# Side-chain changes in a minibinder against a DUF2187 protein

The target is a DUF2187 domain-containing protein from Bacillota, and the sequence used here may be just one domain of it. The binding site spans several strands and their neighbouring loops.

Target sequence: MEKEKLHIGDQVTCSVKEDMDAPFEGVVEKVYENSALLSITQYASADRTHAMELNHKIVVSLARMKMAKKQAHQAKEA

Starting minibinder, 70 residues: QSALRRARAAIERFERRFPEEYGPYAALSPGKREKVVEMLVEALRRESSMSFVGQLDAFLTAVDEARRMD

In silico complex, binder last:
Amino acid sequence: MEKEKLHIGDQVTCSVKEDMDAPFEGVVEKVYENSALLSITQYASADRTHAMELNHKIVVSLARMKMAKKQAHQAKEA
Amino acid sequence: QSALRRARAAIERFERRFPEEYGPYAALSPGKREKVVEMLVEALRRESSMSFVGQLDAFLTAVDEARRMD
């Protein structure tokens, strides 16, 4: 993710296997040089306890997130 | 004194858990790194029970501010 494209309020999809078993979605609360603070908004049911332990907040590297604009389409090529 | 120890411990934890975010801090001049430590100490003195996310936010904010110092 390029820092210049990320703004407060954007919804993103993240993969952080150290904390969450599956990819999850969050809303950007603050942007840093190489990461962003997210409010976790959507996650797999298996990750419910993990999200609660994080108090639905996580700092995620920009390299591990993608814009979740209105439900990303499946990959256009297969 | 207690706040200083907590600030340095927090920064060590940030280095282990968030190496990409630690990089911009490590790249600062020694004087700017000391300024970051001072800012984090001040934040911890104001709120001694600050959460980990709050401490990380204060740290990253301080790094960004220190980068803009001439």
């Amino acid at each position: 993710m390029e820092k210049e494209k990320l703004h407060i309020g954007d919804q993103v999809t993240c993969s952080v296997k150290e904390d969450m078993d599956a990819p999850f979605e969050g809303v950007v609360e603050k942007v840093y040089e190489n990461s962003a603070l997210l409010s976790i908004t959507q996650y797999a049911s298996a990750d419910r306890t993990h999200a609660m332990e994080l108090n639905h907040k996580i700092v995620v590297s920009l390299a591990r997130m993608k814009m979740a604009k209105k439900q990303a389409h499946q990959a256009k090529e297969a | 004194q207690s706040a200083l120890r907590r600030a340095r411990a927090a920064i060590e934890r940030f280095e282990r858990r968030f190496p990409e975010e630690y990089g911009p801090y490590a790249a600062l001049s020694p004087g700017k790194r000391e300024k970051v430590v001072e800012m984090l100490v001040e934040a911890l003195r104001r709120e001694s029970s600050m959460s980990f996310v709050g401490q990380l936010d204060a740290f990253l904010t301080a790094v960004d501010e220190a980068r803009r110092m001439d």

The target's strands contribute K30, S35, L37 and the stretch from K57 to S61, while its loops supply residues including Y32, E33, N34 and R64. The binder faces them mainly with helices 2 and 4.

Each candidate makes one change to the parent, the best design so far, and is compared with it. All structures and shifts in binding are computed predictions, untested by experiment.

## 1. L56F

The predicted effect of L56F, in helix 4, is negative. The parent's leucine rests against target V59. With phenylalanine there is no reliable model of the complex, so a poor fit for the larger ring is only an inference.

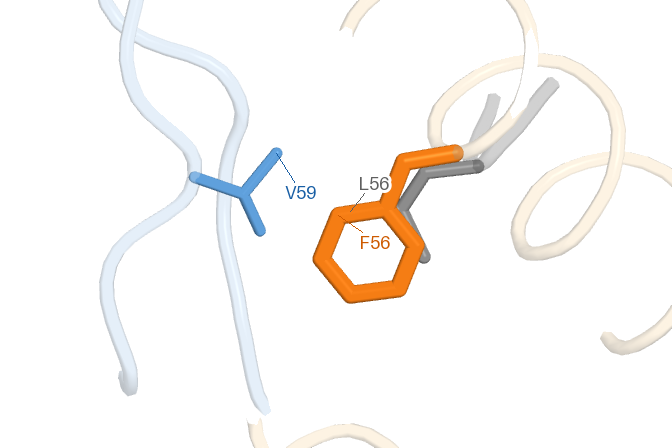
L56F beside target V59, with the old side chain in gray, the new one in orange and target residues in blue. The close-ups each come from a single predicted structure, whose polar contacts are dashed; the text goes by what most predictions agree on, which may be fewer bonds.

## 2. L60F

L60F, one turn along helix 4, underperforms in silico. Leucine here lies against the ring of target Y32. Aromatic rings can pair well, but this candidate cannot be placed with confidence, and phenylalanine may be an awkward shape for the space.

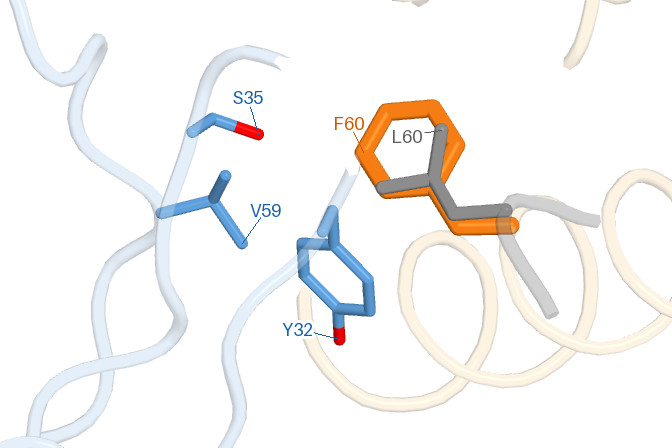
L60F with target Y32, S35 and V59.

## 3. E21K

In helix 2, E21K has a strongly negative predicted effect. The glutamate touches target S35 and hydrogen-bonds to it. Lysine reverses the charge and cannot accept a hydrogen bond, either of which might matter, though its placement is uncertain.

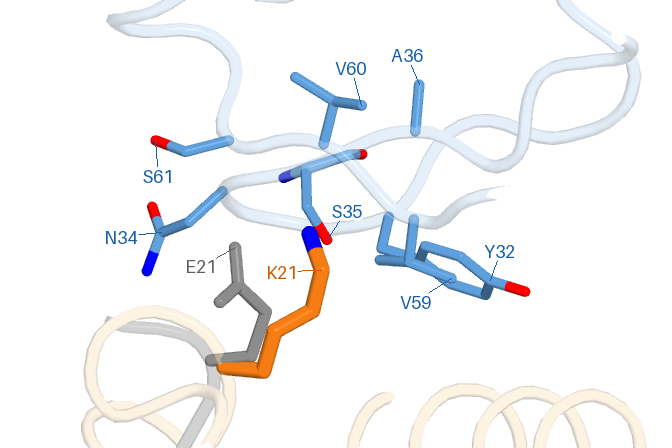
E21K laid onto the parent's pose, near target N34, S35, V59 and S61.

## 4. D57G

The D57G candidate underperforms in silico. In helix 4, the aspartate forms a salt bridge with target K30 and a hydrogen bond with target Y32. No dependable pose emerges for the candidate, but glycine has no side chain to make either link and also tends to loosen helices.

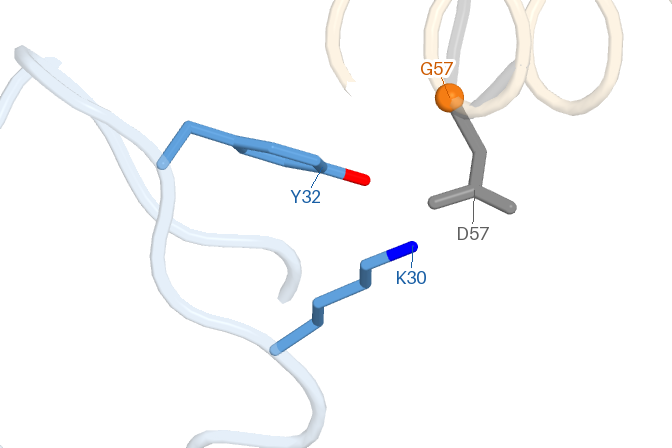
D57G laid onto the parent's pose, with target K30 and Y32.

## 5. V53N

For V53N, in helix 4, the predicted effect is negative. Valine only grazes target L37, and the new binding arrangement is unclear. The contacts explain little, although a polar amide may be a poor neighbour for that leucine.

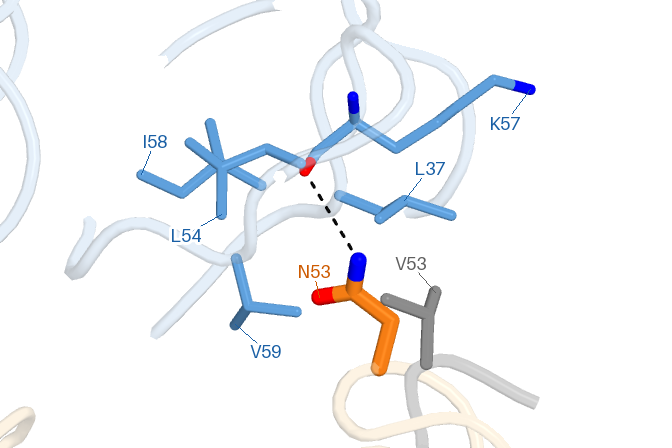
V53N with target L37, K57, I58 and V59.

## 6. L56R

L56R underperforms in silico by a wide margin. It replaces the leucine against target V59 with a long, charged side chain. The resulting pose is unreliable, but burying a charge beside valine would probably be costly.

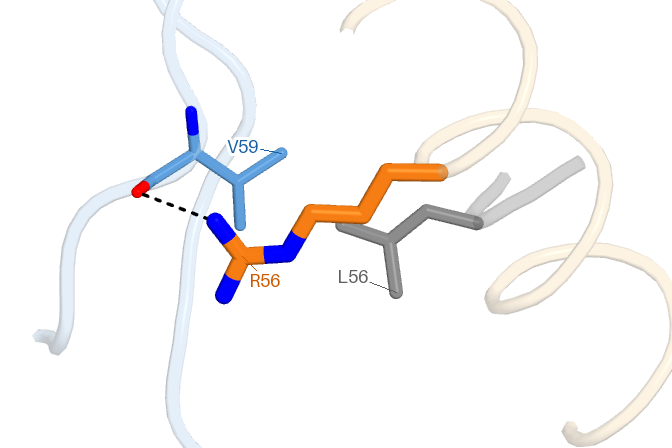
L56R next to target V59.

## 7. R67K

Near the end of helix 4, R67K has an essentially neutral predicted effect. Both arginine and lysine form a salt bridge with target E33, so the chemistry hardly shifts. The parent keeps its arginine.

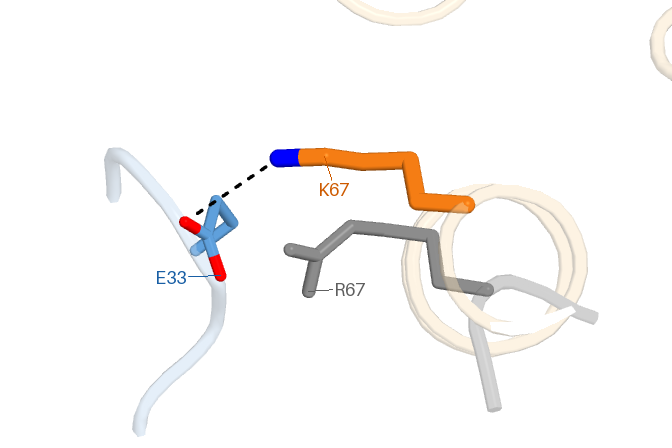
R67K beside target E33.

## 8. F18R

F18R, in a binder loop, outperforms the parent in silico and is carried forward. Old and new residues alike merely brush target V59, so the contacts do not account for the gain. Arginine may simply suit a position that is partly exposed to water.

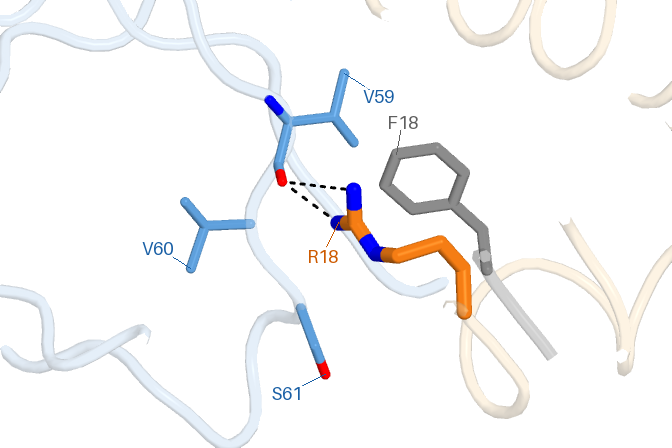
F18R with target V59, V60 and S61.

## 9. L60M

The predicted effect of L60M is strongly negative. Methionine is hydrophobic, like the leucine that meets target Y32, yet it yields no trustworthy pose. Together with L60F, this suggests that leucine's compact, branched shape matters as well as its oily character.

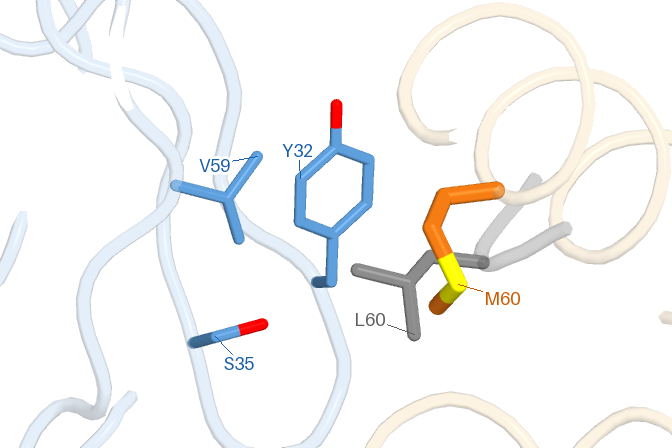
L60M with target Y32, S35 and V59.

## 10. V53W

With V53W, the design underperforms in silico. The parent's valine lightly touches target L37, K57, I58 and V59, whereas tryptophan presses against L37, K57 and V59. Fuller contact brings no benefit here, perhaps because the bulky ring makes it harder for the rest of the helix to settle.

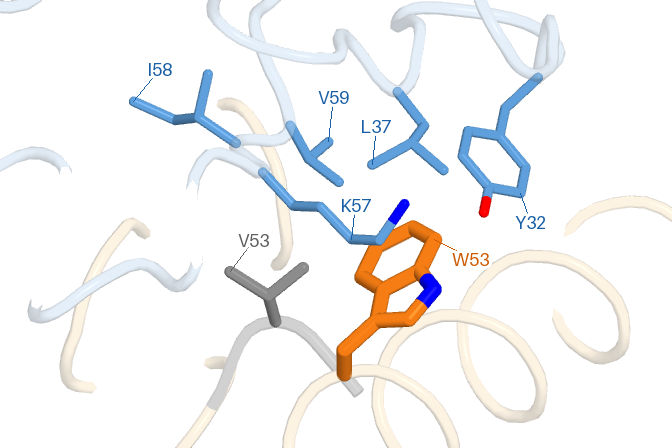
V53W among target Y32, L37, K57, I58 and V59.

## 11. E21L

E21L has a strongly positive predicted effect, and this candidate becomes the parent. Glutamate sits against target S35 and hydrogen-bonds to the backbone of target S61, while leucine nestles against target V59 and S61. It probably covers the valine's nonpolar surface without the cost of pulling a charge out of water.

Next door, binder E20 gains contact with target R64, though it also comes close to the like charge of target E18.

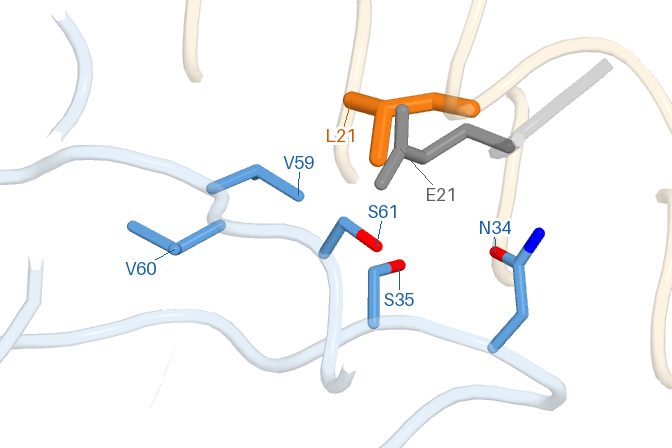
E21L with target N34, S35, V59, V60 and S61.

## 12. L21N

At the same position, L21N underperforms heavily in silico. Leucine's packing on target V59 and S61 gives way to faint contact with target S35 and V59, which supports the idea that this spot prefers a hydrophobic side chain.

Other contacts shift too. Binder R18 gains a salt bridge with target D19, binder E20 leaves target E18 and R64 to rest on S61, and binder D64 loses its packing against target Y32. The parent retains leucine.

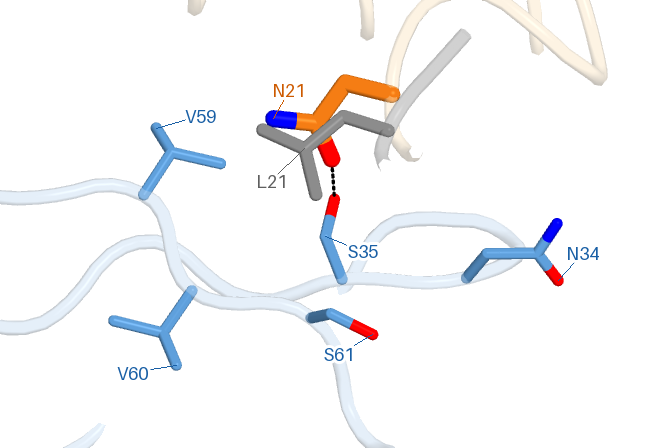
L21N with target N34, S35, V59, V60 and S61.

## 13. L56V

Shortening a side chain with L56V has a negative predicted effect. Both residues pack against target V59, so no lost contact explains it. Valine's shorter reach or its weaker preference for helices could be responsible.

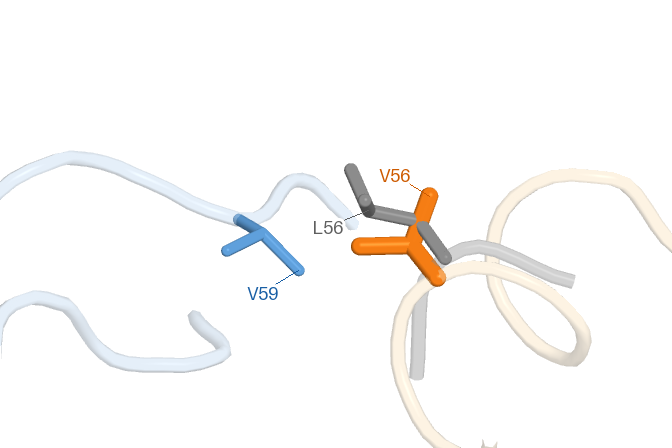
L56V beside target V59.

## 14. P24F

P24F, in helix 2, outperforms the parent in silico and is kept. Proline contacts target E33 and N34, whereas phenylalanine lies against N34 alone.

Elsewhere, binder E20 gains packing and a hydrogen bond with target S61, and binder D57 settles against target Y32. Two like-charge pairings also disappear: binder E20 with target E18, and binder D64 with target E33. The benefit may come from this broader reseating, with the roles of the new ring and the lost proline impossible to separate.

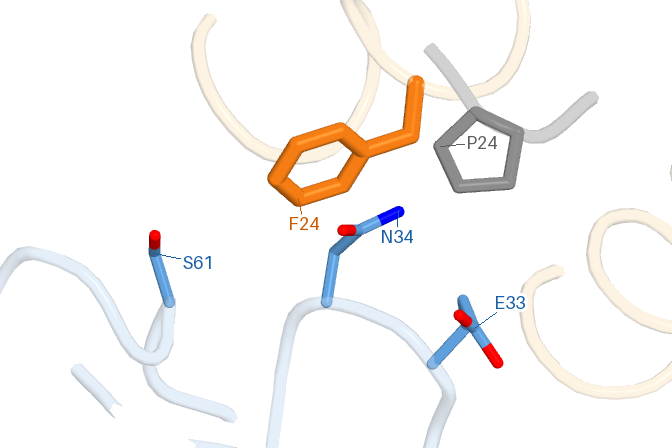
P24F with target E33, N34 and S61.

## 15. G31S

In helix 3, G31S performs about as well as the parent in silico and is not adopted. Neither glycine nor serine makes lasting contact with the target, which probably explains the indifference.

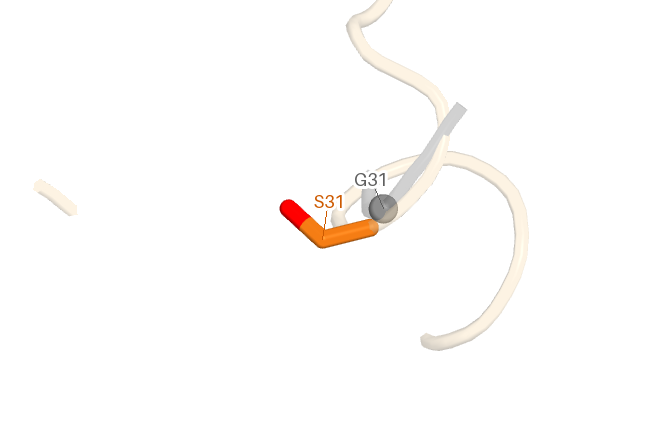
G31S, with no target residue close enough to draw.

## 16. D64R

For D64R, in helix 4, the predicted effect is strongly negative. Aspartate rests against target Y32 and E33 and hydrogen-bonds to the E33 backbone. Arginine keeps the packing, but bonds to the backbone of target V31 instead and brings positive charge near target K30. Repulsion and the lost bond plausibly outweigh a new contact between binder L60 and target V59.

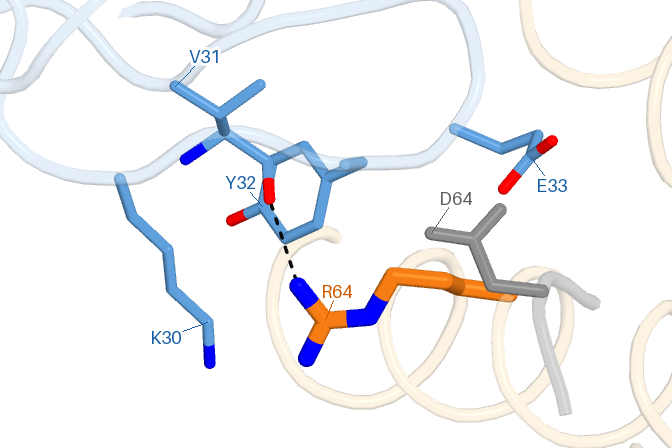
D64R with target K30, V31, Y32 and E33.

## 17. R67T

R67T makes little predicted difference, and the parent stands. By now the arginine only skims target E33 and N34, and threonine has no consistent partner. Binder D57 also loses its packing against target Y32, apparently at little cost.

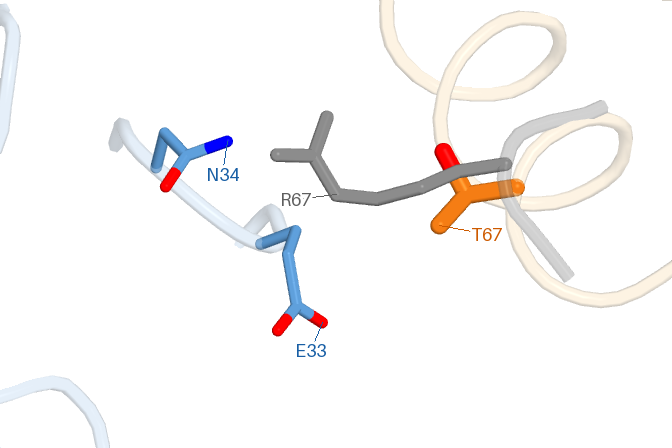
R67T near target E33 and N34.

## 18. D64K

The D64K candidate underperforms severely in silico. Lysine scarcely reaches target V31 and E33, giving up aspartate's packing and its hydrogen bond to the E33 backbone, although binder L60 again picks up target V59. Both positive replacements lose that bond, so charge, length or both may be at fault.

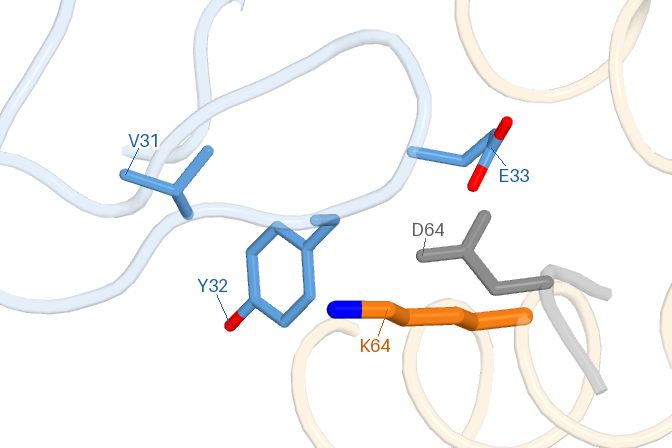
D64K with target V31, Y32 and E33.

## 19. V53E

V53E has a large negative predicted effect. In the current parent, valine leans against target K57. A glutamate might seem a natural partner for that lysine, but no convincing pose supports a salt bridge. The valine may instead be using the nonpolar stem of the lysine.

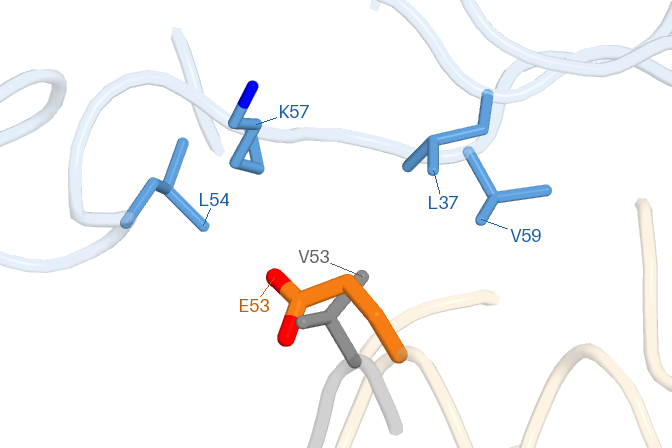
V53E with target L37, L54, K57 and V59.

## What this target wants from a binder

The best design combines F18R, E21L and P24F. It far outperforms the start in silico, and its interface is predicted with confidence.

Final sequence: QSALRRARAAIERFERRRPELYGFYAALSPGKREKVVEMLVEALRRESSMSFVGQLDAFLTAVDEARRMD

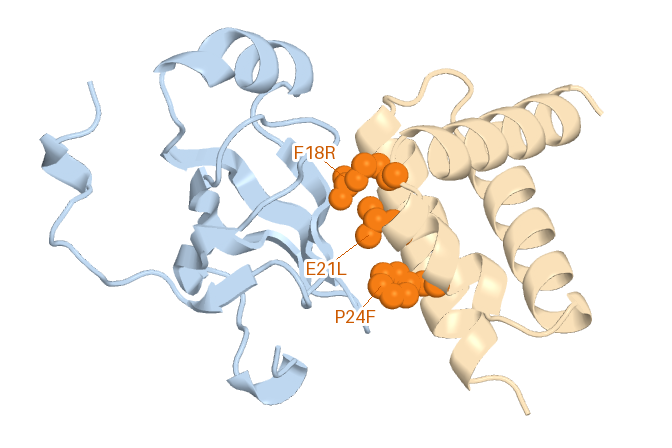
The whole final complex, with the target in pale blue, the binder in pale orange and side chains that differ from the start as orange spheres.

The predictions favor a hydrophobic centre of moderately sized side chains: binder L21 and L56 against target V59, binder L60 against target Y32, and binder V53 against target K57. Leucine at binder position 21 gives the largest predicted gain.

Around this centre, they favor short acidic residues. Binder D57 engages target K30 and Y32, and binder D64 bonds to the backbone of target E33. Binder T61 bonds to target K30, and binder E20 to target S61 and R64, although no candidate tests either position.

At the edges, the models prefer binder F24 against target N34, and binder R18, which in the final complex hydrogen-bonds to the backbone of target V59. Binder positions 31 and 67 tolerate the changes tried.

On the binder, the predictions argue against polar or charged residues at 21 and 53, arginine at 56, glycine at 57, positive charge at 64, and aromatic bulk at 53, 56 or 60. Even valine at 56 and methionine at 60 fall short, so the shape of a hydrophobic side chain appears to matter alongside its chemistry.